# Shaping a nanobody against bacterial HMG-CoA reductase

A lone asparagine interrupts a run of leucine and isoleucine residues on one strand of the target, a bacterial hydroxymethylglutaryl-CoA reductase. That strand and its neighbours formed the site for a series of nanobody variants. All structures and binding effects described here were predicted by computer, and none was measured.

Target sequence: MDIEIFTLCDAAADYQGRLNILGVFDTIFASQMPAMHPFCSAALRMRFQMIERGQHSLTLHIVDDDGNLVVPAIEGAFSVEIPGNSQIASANLILNLGQLRFKNYGEYAINLAIDSRQEATLPFWVREPPKG

Starting nanobody: EVQLVESGGGLVQAGGSLRLSCAASGFDIKDDTMGWYRQAPGKQRVVVASIQSSILFFYSNSVKGRFTISRDNAKNTVYLQMNSLKPEDTAVYYCAKLEFIGGLDSPGTAAYWGQGTQVTVSS

The two are predicted to dock like this:
């Protein structure tokens, strides 16, 4: 299995298998703490081989620099179905994130695990706005 | 123009089964991501299961192995088969035309919601 896209963005949509991504970012600016970011998305595009058909577990953690969860852990399973004459298939996954609350400026990460193996990590930052 | 109408909720004993239906109109469900959400009293609405594509079906960890999402494109209807029900499954269940999977703190970018159907599981 390959992760072809994994990014934070202002919004994402899957339209008939086409992944639409608006406003990719890696930094949330906040003038003071605690801060709340009202909405964003994590957009993924995954590629599966025929041997990877069937059920897979998913865990997604969003953590601060101490490893504390920012939101409750996201845990679930996929069933992957690939047509019998195809060797490979791709699918999009959009995770919409509302009301993200941050206690501290600093580095954060989104950690993606599939079948109990960490497949990707996506760092992002919460910082003070640049001085004008 | 887009409507989603849920049915099939009710009261059931723990260990029992229910099948929820969501009749869609105004669009073809085969072309869209469809899902079921639930909202327990005092909690946020969370994803239960979704059809992301013809090859990707998501289930939250709390329902995997017990619930099955499916669709009948000819009837433009999405189903949720709920087996081995537990009191923790008690909630209002909503059908959605949606763009995400994962059961996050908000319903995300779901374009349309049904009115919901109550499921109550007694011990």

Residues are numbered sequentially along each chain, not by an antibody scheme.

## CDR loops against the target's strands

The first variant introduced I55V and F58I in CDR2 and F100N and G108D in CDR3, and computed binding went up. The starting nanobody had no reliable placement on the target, but this one did. Val55 packed against the target's Phe48, Ala89 and Ala91, a nonpolar patch suited to a small hydrophobic side chain, and its backbone hydrogen-bonded to that of target Glu81. Ile58 grazed target Ala77, Phe78 and Leu93, Asn100 grazed target Ala12 and Ala13, and Asp108 had no lasting contact. No substitution could be credited alone, and all four were carried forward.

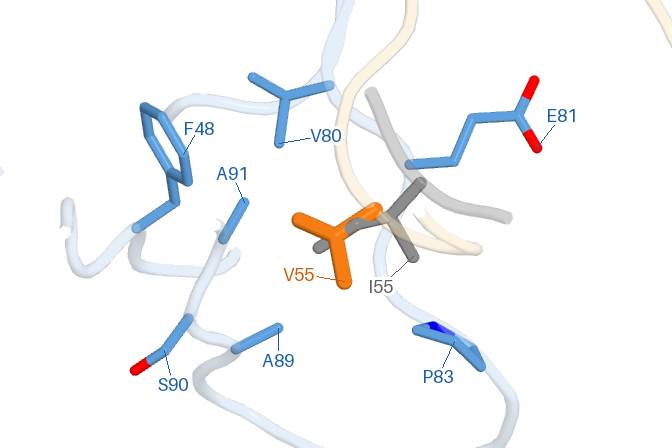
I55V near target Phe48, Glu81, Ala89 and Ala91, with the old side chain gray, the new one orange and target residues blue. Dashes in these pictures mark polar contacts in a single prediction; the discussion ignores those that don't recur across predictions.

With T33Q in CDR1, predicted binding was stronger. Thr33 had made no consistent contact, whereas the longer Gln33 just reached target Asp14. An amide is a reasonable neighbour for a carboxylate, although so light a touch hardly explained the gain. Gln33 was kept.

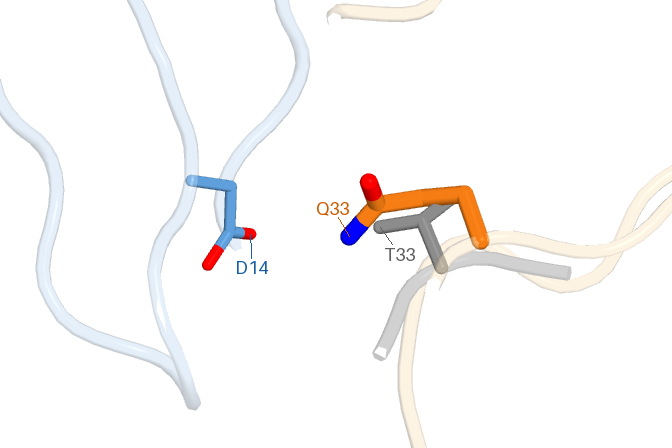
T33Q beside target Asp14.

Adding I101V and P107L in CDR3 was expected to enhance affinity. Ile101 had only brushed target Ile94 and Asn96, while the shorter Val101 packed against Asn96, the asparagine within the hydrophobic run. Leu107 gave up proline's faint contact with that residue, and the binder's Asn100 settled against target Ala13. A smaller side chain or a less constrained backbone may have seated the loop better. This became the best design so far.

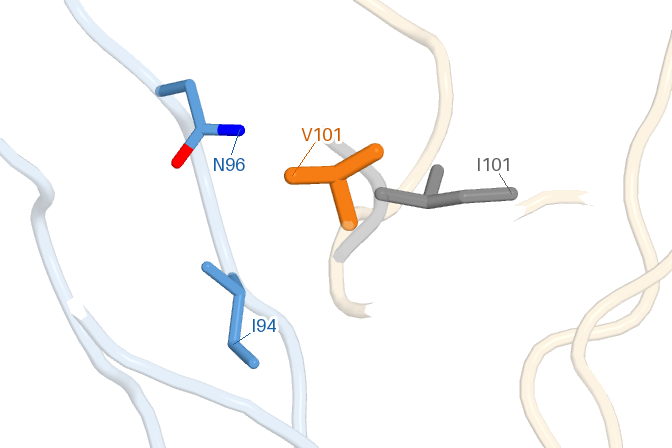
I101V beside target Ile94 and Asn96.

The pair I58L and N100D left computed binding about the same. Leu58 lay against target Leu93 as Ile58 had, while Asp100 traded packing against target Ala13 for a backbone hydrogen bond with target Asp14. Both substitutions preserved size and seemed tolerated together, but neither was adopted.

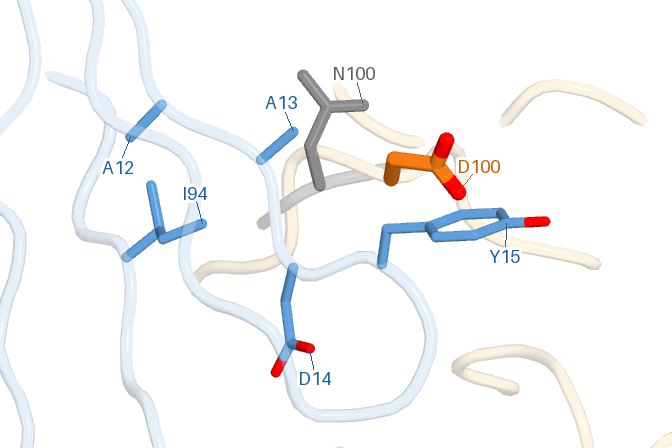
N100D among target Ala12, Ala13, Asp14, Tyr15 and Ile94.

## The strand from Ala77 to Glu81 and its neighbours

Predicted binding was far weaker with F57D and N100W, and the variant was dropped. Phe57 had formed a backbone hydrogen bond with target Ser79 and packed against Ser79 and Glu81, while Asn100 had rested on target Ala13. The new variant could not be placed reliably. Aspartate may have been repelled by target Glu81, or tryptophan may have been too bulky at position 100.

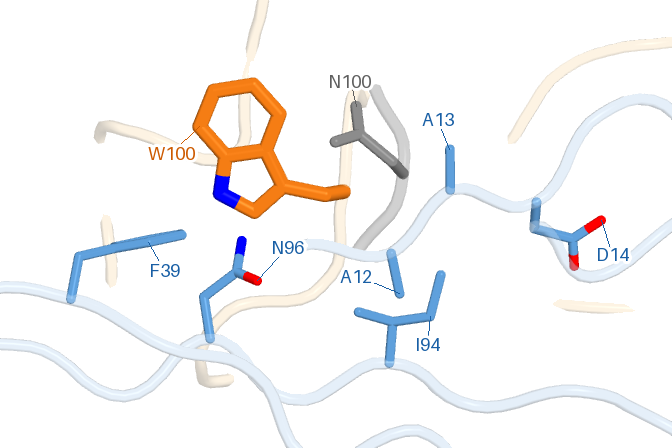
N100W near target Ala13, Asp14, Ile94 and Asn96, with the variant laid onto the earlier design's pose.

Y59W with G102A sent computed binding sharply down, and neither was kept. Trp59 retained tyrosine's backbone hydrogen bond with target Ala77 and added packing against target Ala77 and Phe78. Ala102 lost glycine's backbone hydrogen bond with target Ile94, keeping only a faint touch. Either change could have been responsible, and the added packing did not rescue the pair.

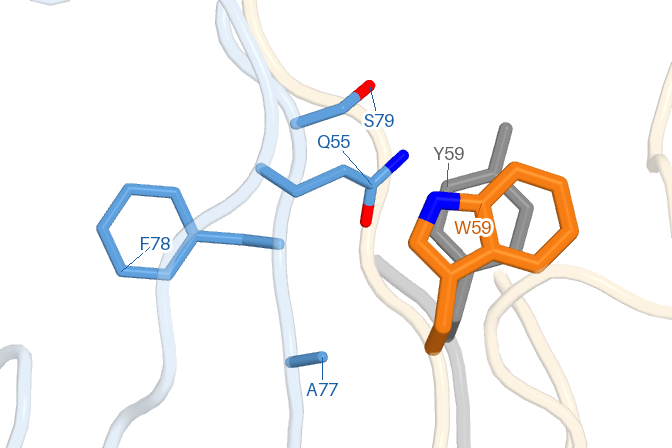
Y59W beside target Gln55, Ala77, Phe78 and Ser79.

A variant combining S53T, V55T, Y59H and L104E was expected to reduce affinity greatly and was set aside. Previously, Ser53 had grazed target Ala91, Val55 had covered its nonpolar patch, Tyr59 had bonded to target Ala77 and Leu104 had packed against target Leu95. No dependable pose remained. Putting a hydroxyl at 55 and a charge at 104 against hydrophobic surfaces was a plausible cost.

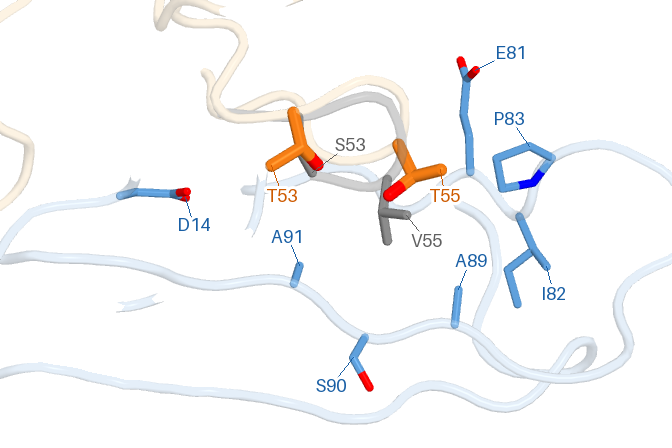
V55T and S53T near target Asp14, Glu81, Ala89 and Ala91, with the variant laid onto the earlier design's pose.

Q33N, I58F, N100D and L104Y together made predicted binding much weaker, so none was retained. Asn33 still grazed target Asp14, but Asp100 only skimmed target Ala13 and Tyr15. Phe58 lay against target Gly76 instead of Leu93, and Tyr104 lost leucine's contact with target Leu95. Elsewhere, the binder's Leu56 gained packing against target Phe48, while its Asn61 left target Gly76. The aromatic rings may have fitted poorly where aliphatic side chains had sat.

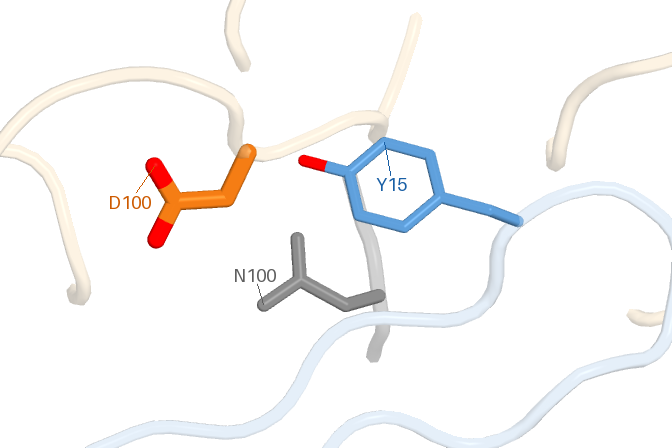
N100D near target Tyr15, with the old binder laid onto the new pose.

Next came F57R and G102S, and computed binding went up. Arg57 kept the backbone hydrogen bond with target Ser79 and lay against target Glu81, where its positive charge may have helped. Ser102 only brushed target Leu93, Ile94 and Leu95. Like alanine, it lost glycine's backbone bond, so that bond was evidently dispensable here.

Nearby, the binder's Asn100 gained a hydrogen bond to the backbone of target Asp14, packing against target Ile94, and a bond from its own backbone to target Asn96. Leu104 loosened its hold on target Leu95. Both substitutions entered the best design so far, their separate contributions unknown.

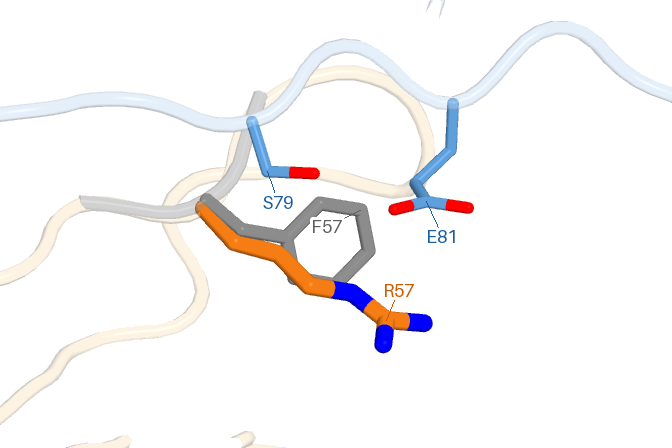
F57R beside target Ser79 and Glu81.

S53F and L56I were expected to reduce affinity severely and were not taken forward. Ser53 had lightly touched target Ala91, and Leu56 had nestled among target Phe78, Ala91 and Leu93. Afterwards, the nanobody had no credible placement. A large ring at 53 may have crowded the interface, or isoleucine, which branches closer to the backbone, may have fitted leucine's space badly.

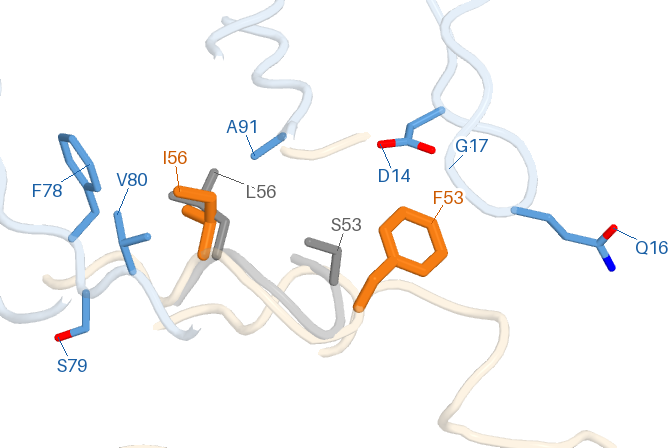
L56I and S53F near target Asp14, Gln16, Phe78 and Ala91.

With R57N and Y59I, predicted binding was far weaker, and the best design so far stood. Both positions kept their backbone hydrogen bonds. Asn57 replaced arginine's packing with hydrogen bonds to target Ser79 and Glu81, and Ile59 added packing against target Gln55 and Ala77. These local contacts did not explain the decline, though the binder's Asp108 did lose a hydrogen bond to target Asn96.

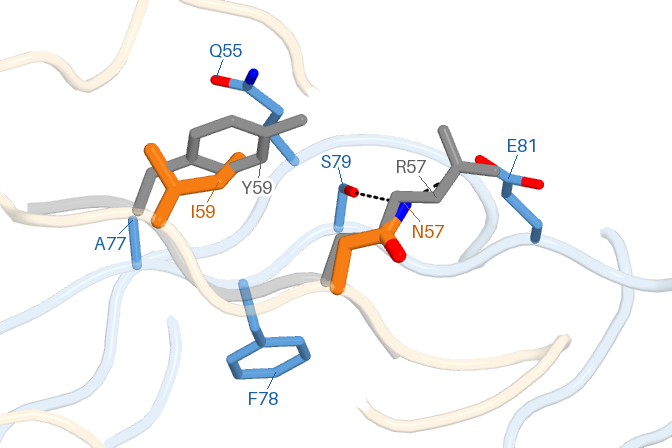
R57N and Y59I beside target Gln55, Ala77, Ser79 and Glu81.

Computed binding went steeply down with S54Y, V55R, N100L and S102N, which were discarded. The variant had no trustworthy pose. Ser54 had only grazed target Glu81 and Ser102 had also made light contacts, but Val55 and Asn100 had been closely engaged. Arginine was probably a poor match for target Ala89 and Ala91, and leucine lacked the amide that could bond to the backbone of target Asp14.

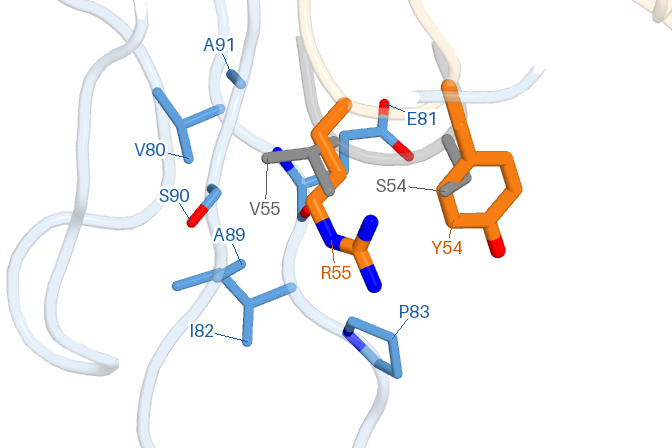
V55R and S54Y near target Glu81, Pro83, Ala89 and Ala91.

## Around Leu93, Leu95 and Asn96

The single substitution L104I made predicted binding weaker, so leucine stayed. Leu104 had lightly touched target Leu58, Ile74, Glu75, Gly76 and Leu95, whereas Ile104 packed against target Leu93 and Leu95. However, the binder's Asn100 lost its packing against target Ile94 and its backbone bond to target Asn96, and its Asp105 also left Asn96. A closer fit at one position apparently came at the expense of the surrounding loop.

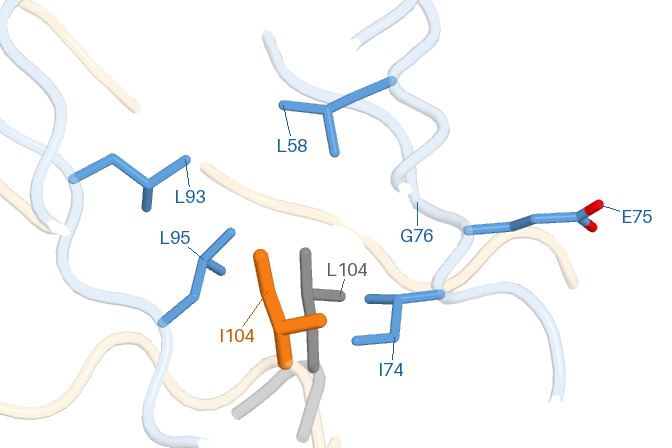
L104I among target Leu58, Ile74, Leu93 and Leu95.

S54V, V55Q, R57F and D105M were together expected to reduce affinity greatly, and none was kept. With no reliable pose, the earlier contacts could not be traced: Ser54 and Arg57 with target Glu81, Val55 with its patch, and Asp105 with target Asn96. Phe57 had been compatible with a defined pose before, so suspicion fell more on the others, particularly the long, polar glutamine at 55.

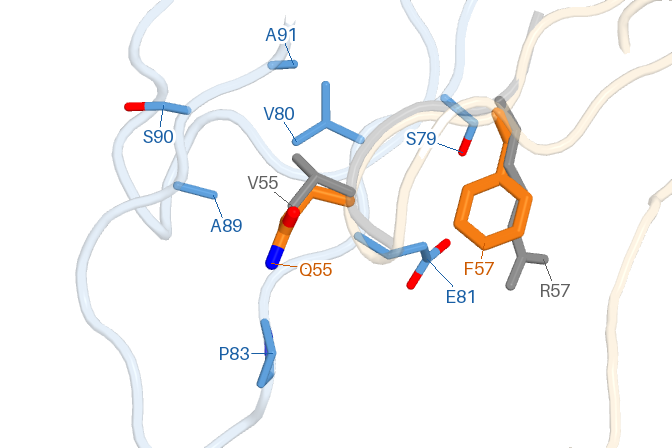
V55Q and R57F near target Ser79, Glu81, Ala89 and Ala91.

When Y59I was paired with D105K, computed binding went far down and the variant was dropped. Ile59 preserved the backbone bond with target Ala77. Lys105, however, lost aspartate's packing against target Asn96, and the binder's Asp108 lost its hydrogen bond to the same residue. Charge reversal may have disturbed CDR3, but both variants containing Ile59 lost that bond, so lysine could not take all the blame.

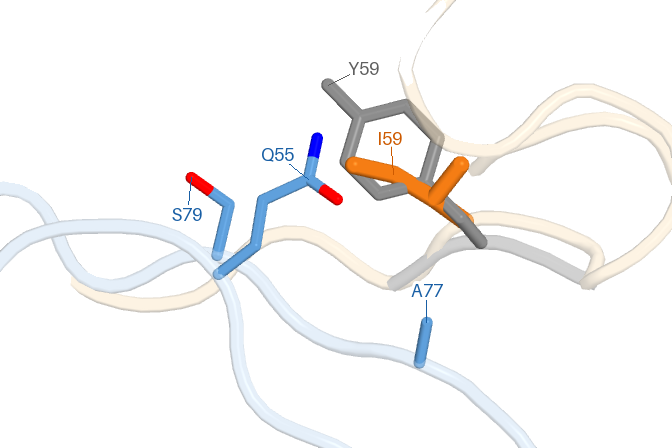
Y59I beside target Gln55, Ala77 and Ser79.

Predicted binding was weaker with L104V and D105E, which were left out. Val104 packed against target Leu95 more firmly than leucine had, while Glu105 left target Asn96 and merely brushed target Ile74. The binder's Ser102 gained a hydrogen bond to the backbone of target Ile94, but its Asn100 lost both the packing there and the bond to target Asp14. As with isoleucine, a beta-branched residue at 104 coincided with a looser hold by Asn100.

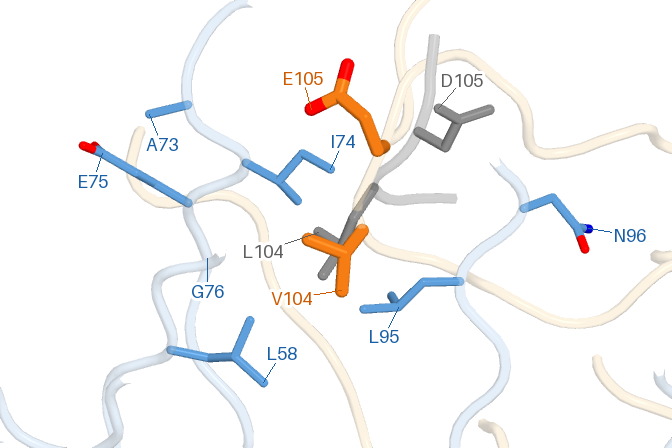
L104V and D105E near target Ile74, Leu95 and Asn96.

The combination of I58Y and D108S drove computed binding sharply down and was not adopted. Ile58 had lightly touched target Ala77, Phe78 and Leu93. Tyr58 instead lay against target Gly76, while the binder's Asn61 shifted from there to target Glu75. Phe58 had behaved similarly, suggesting that a ring here competed with Asn61. Ser108 lost aspartate's hydrogen bond to target Asn96, the binder's Asn100 lost its own bond to that residue, and its Leu56 came away from target Leu93.

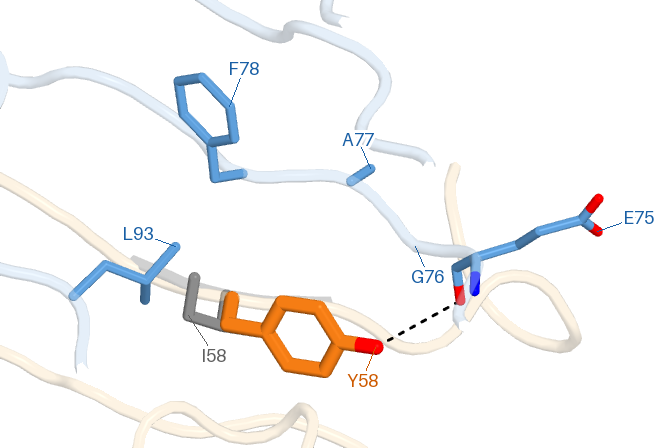
I58Y beside target Glu75, Gly76, Ala77, Phe78 and Leu93.

## The whole interface

The best design overall carried T33Q, I55V, F57R, F58I, F100N, I101V, G102S, P107L and G108D. Its predicted binding was far stronger than that of the starting nanobody, and its interface was modelled with confidence.

Final nanobody: EVQLVESGGGLVQAGGSLRLSCAASGFDIKDDQMGWYRQAPGKQRVVVASIQSSVLRIYSNSVKGRFTISRDNAKNTVYLQMNSLKPEDTAVYYCAKLENVSGLDSLDTAAYWGQGTQVTVSS

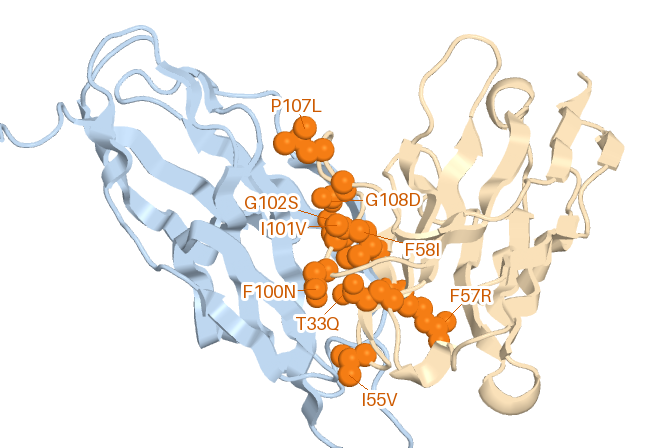
The final complex, with the target pale blue, the binder pale orange and side chains that differ from the start as orange spheres.

The predictions favored a CDR2 whose backbone, at positions 55, 57 and 59, paired with target Glu81, Ser79 and Ala77. The preferred side chains were a small hydrophobic valine at 55, leucine at 56, arginine at 57 beside the target's glutamate, an aliphatic residue at 58 and tyrosine at 59. Framework Asn61 and Lys64 extended the interface to target Gly76 and Ala77, and glutamine was preferred to threonine at 33 in CDR1.

In CDR3, they favored a compact polar residue at 100, with asparagine linking target Ala13 and Asp14 to Ile94 and Asn96. The binder's Asp105 and Asp108 also engaged target Asn96, Leu107 rested on target Gly98, and leucine remained the preferred residue at 104.

They disfavored variants with polar or long side chains at 55, aromatic rings at 58, bulky hydrophobic residues at 100 or beta-branching at 104, although only the last was tested in isolation. Above all, they argued against gaining local packing at the cost of the hydrogen bonds to target Asn96.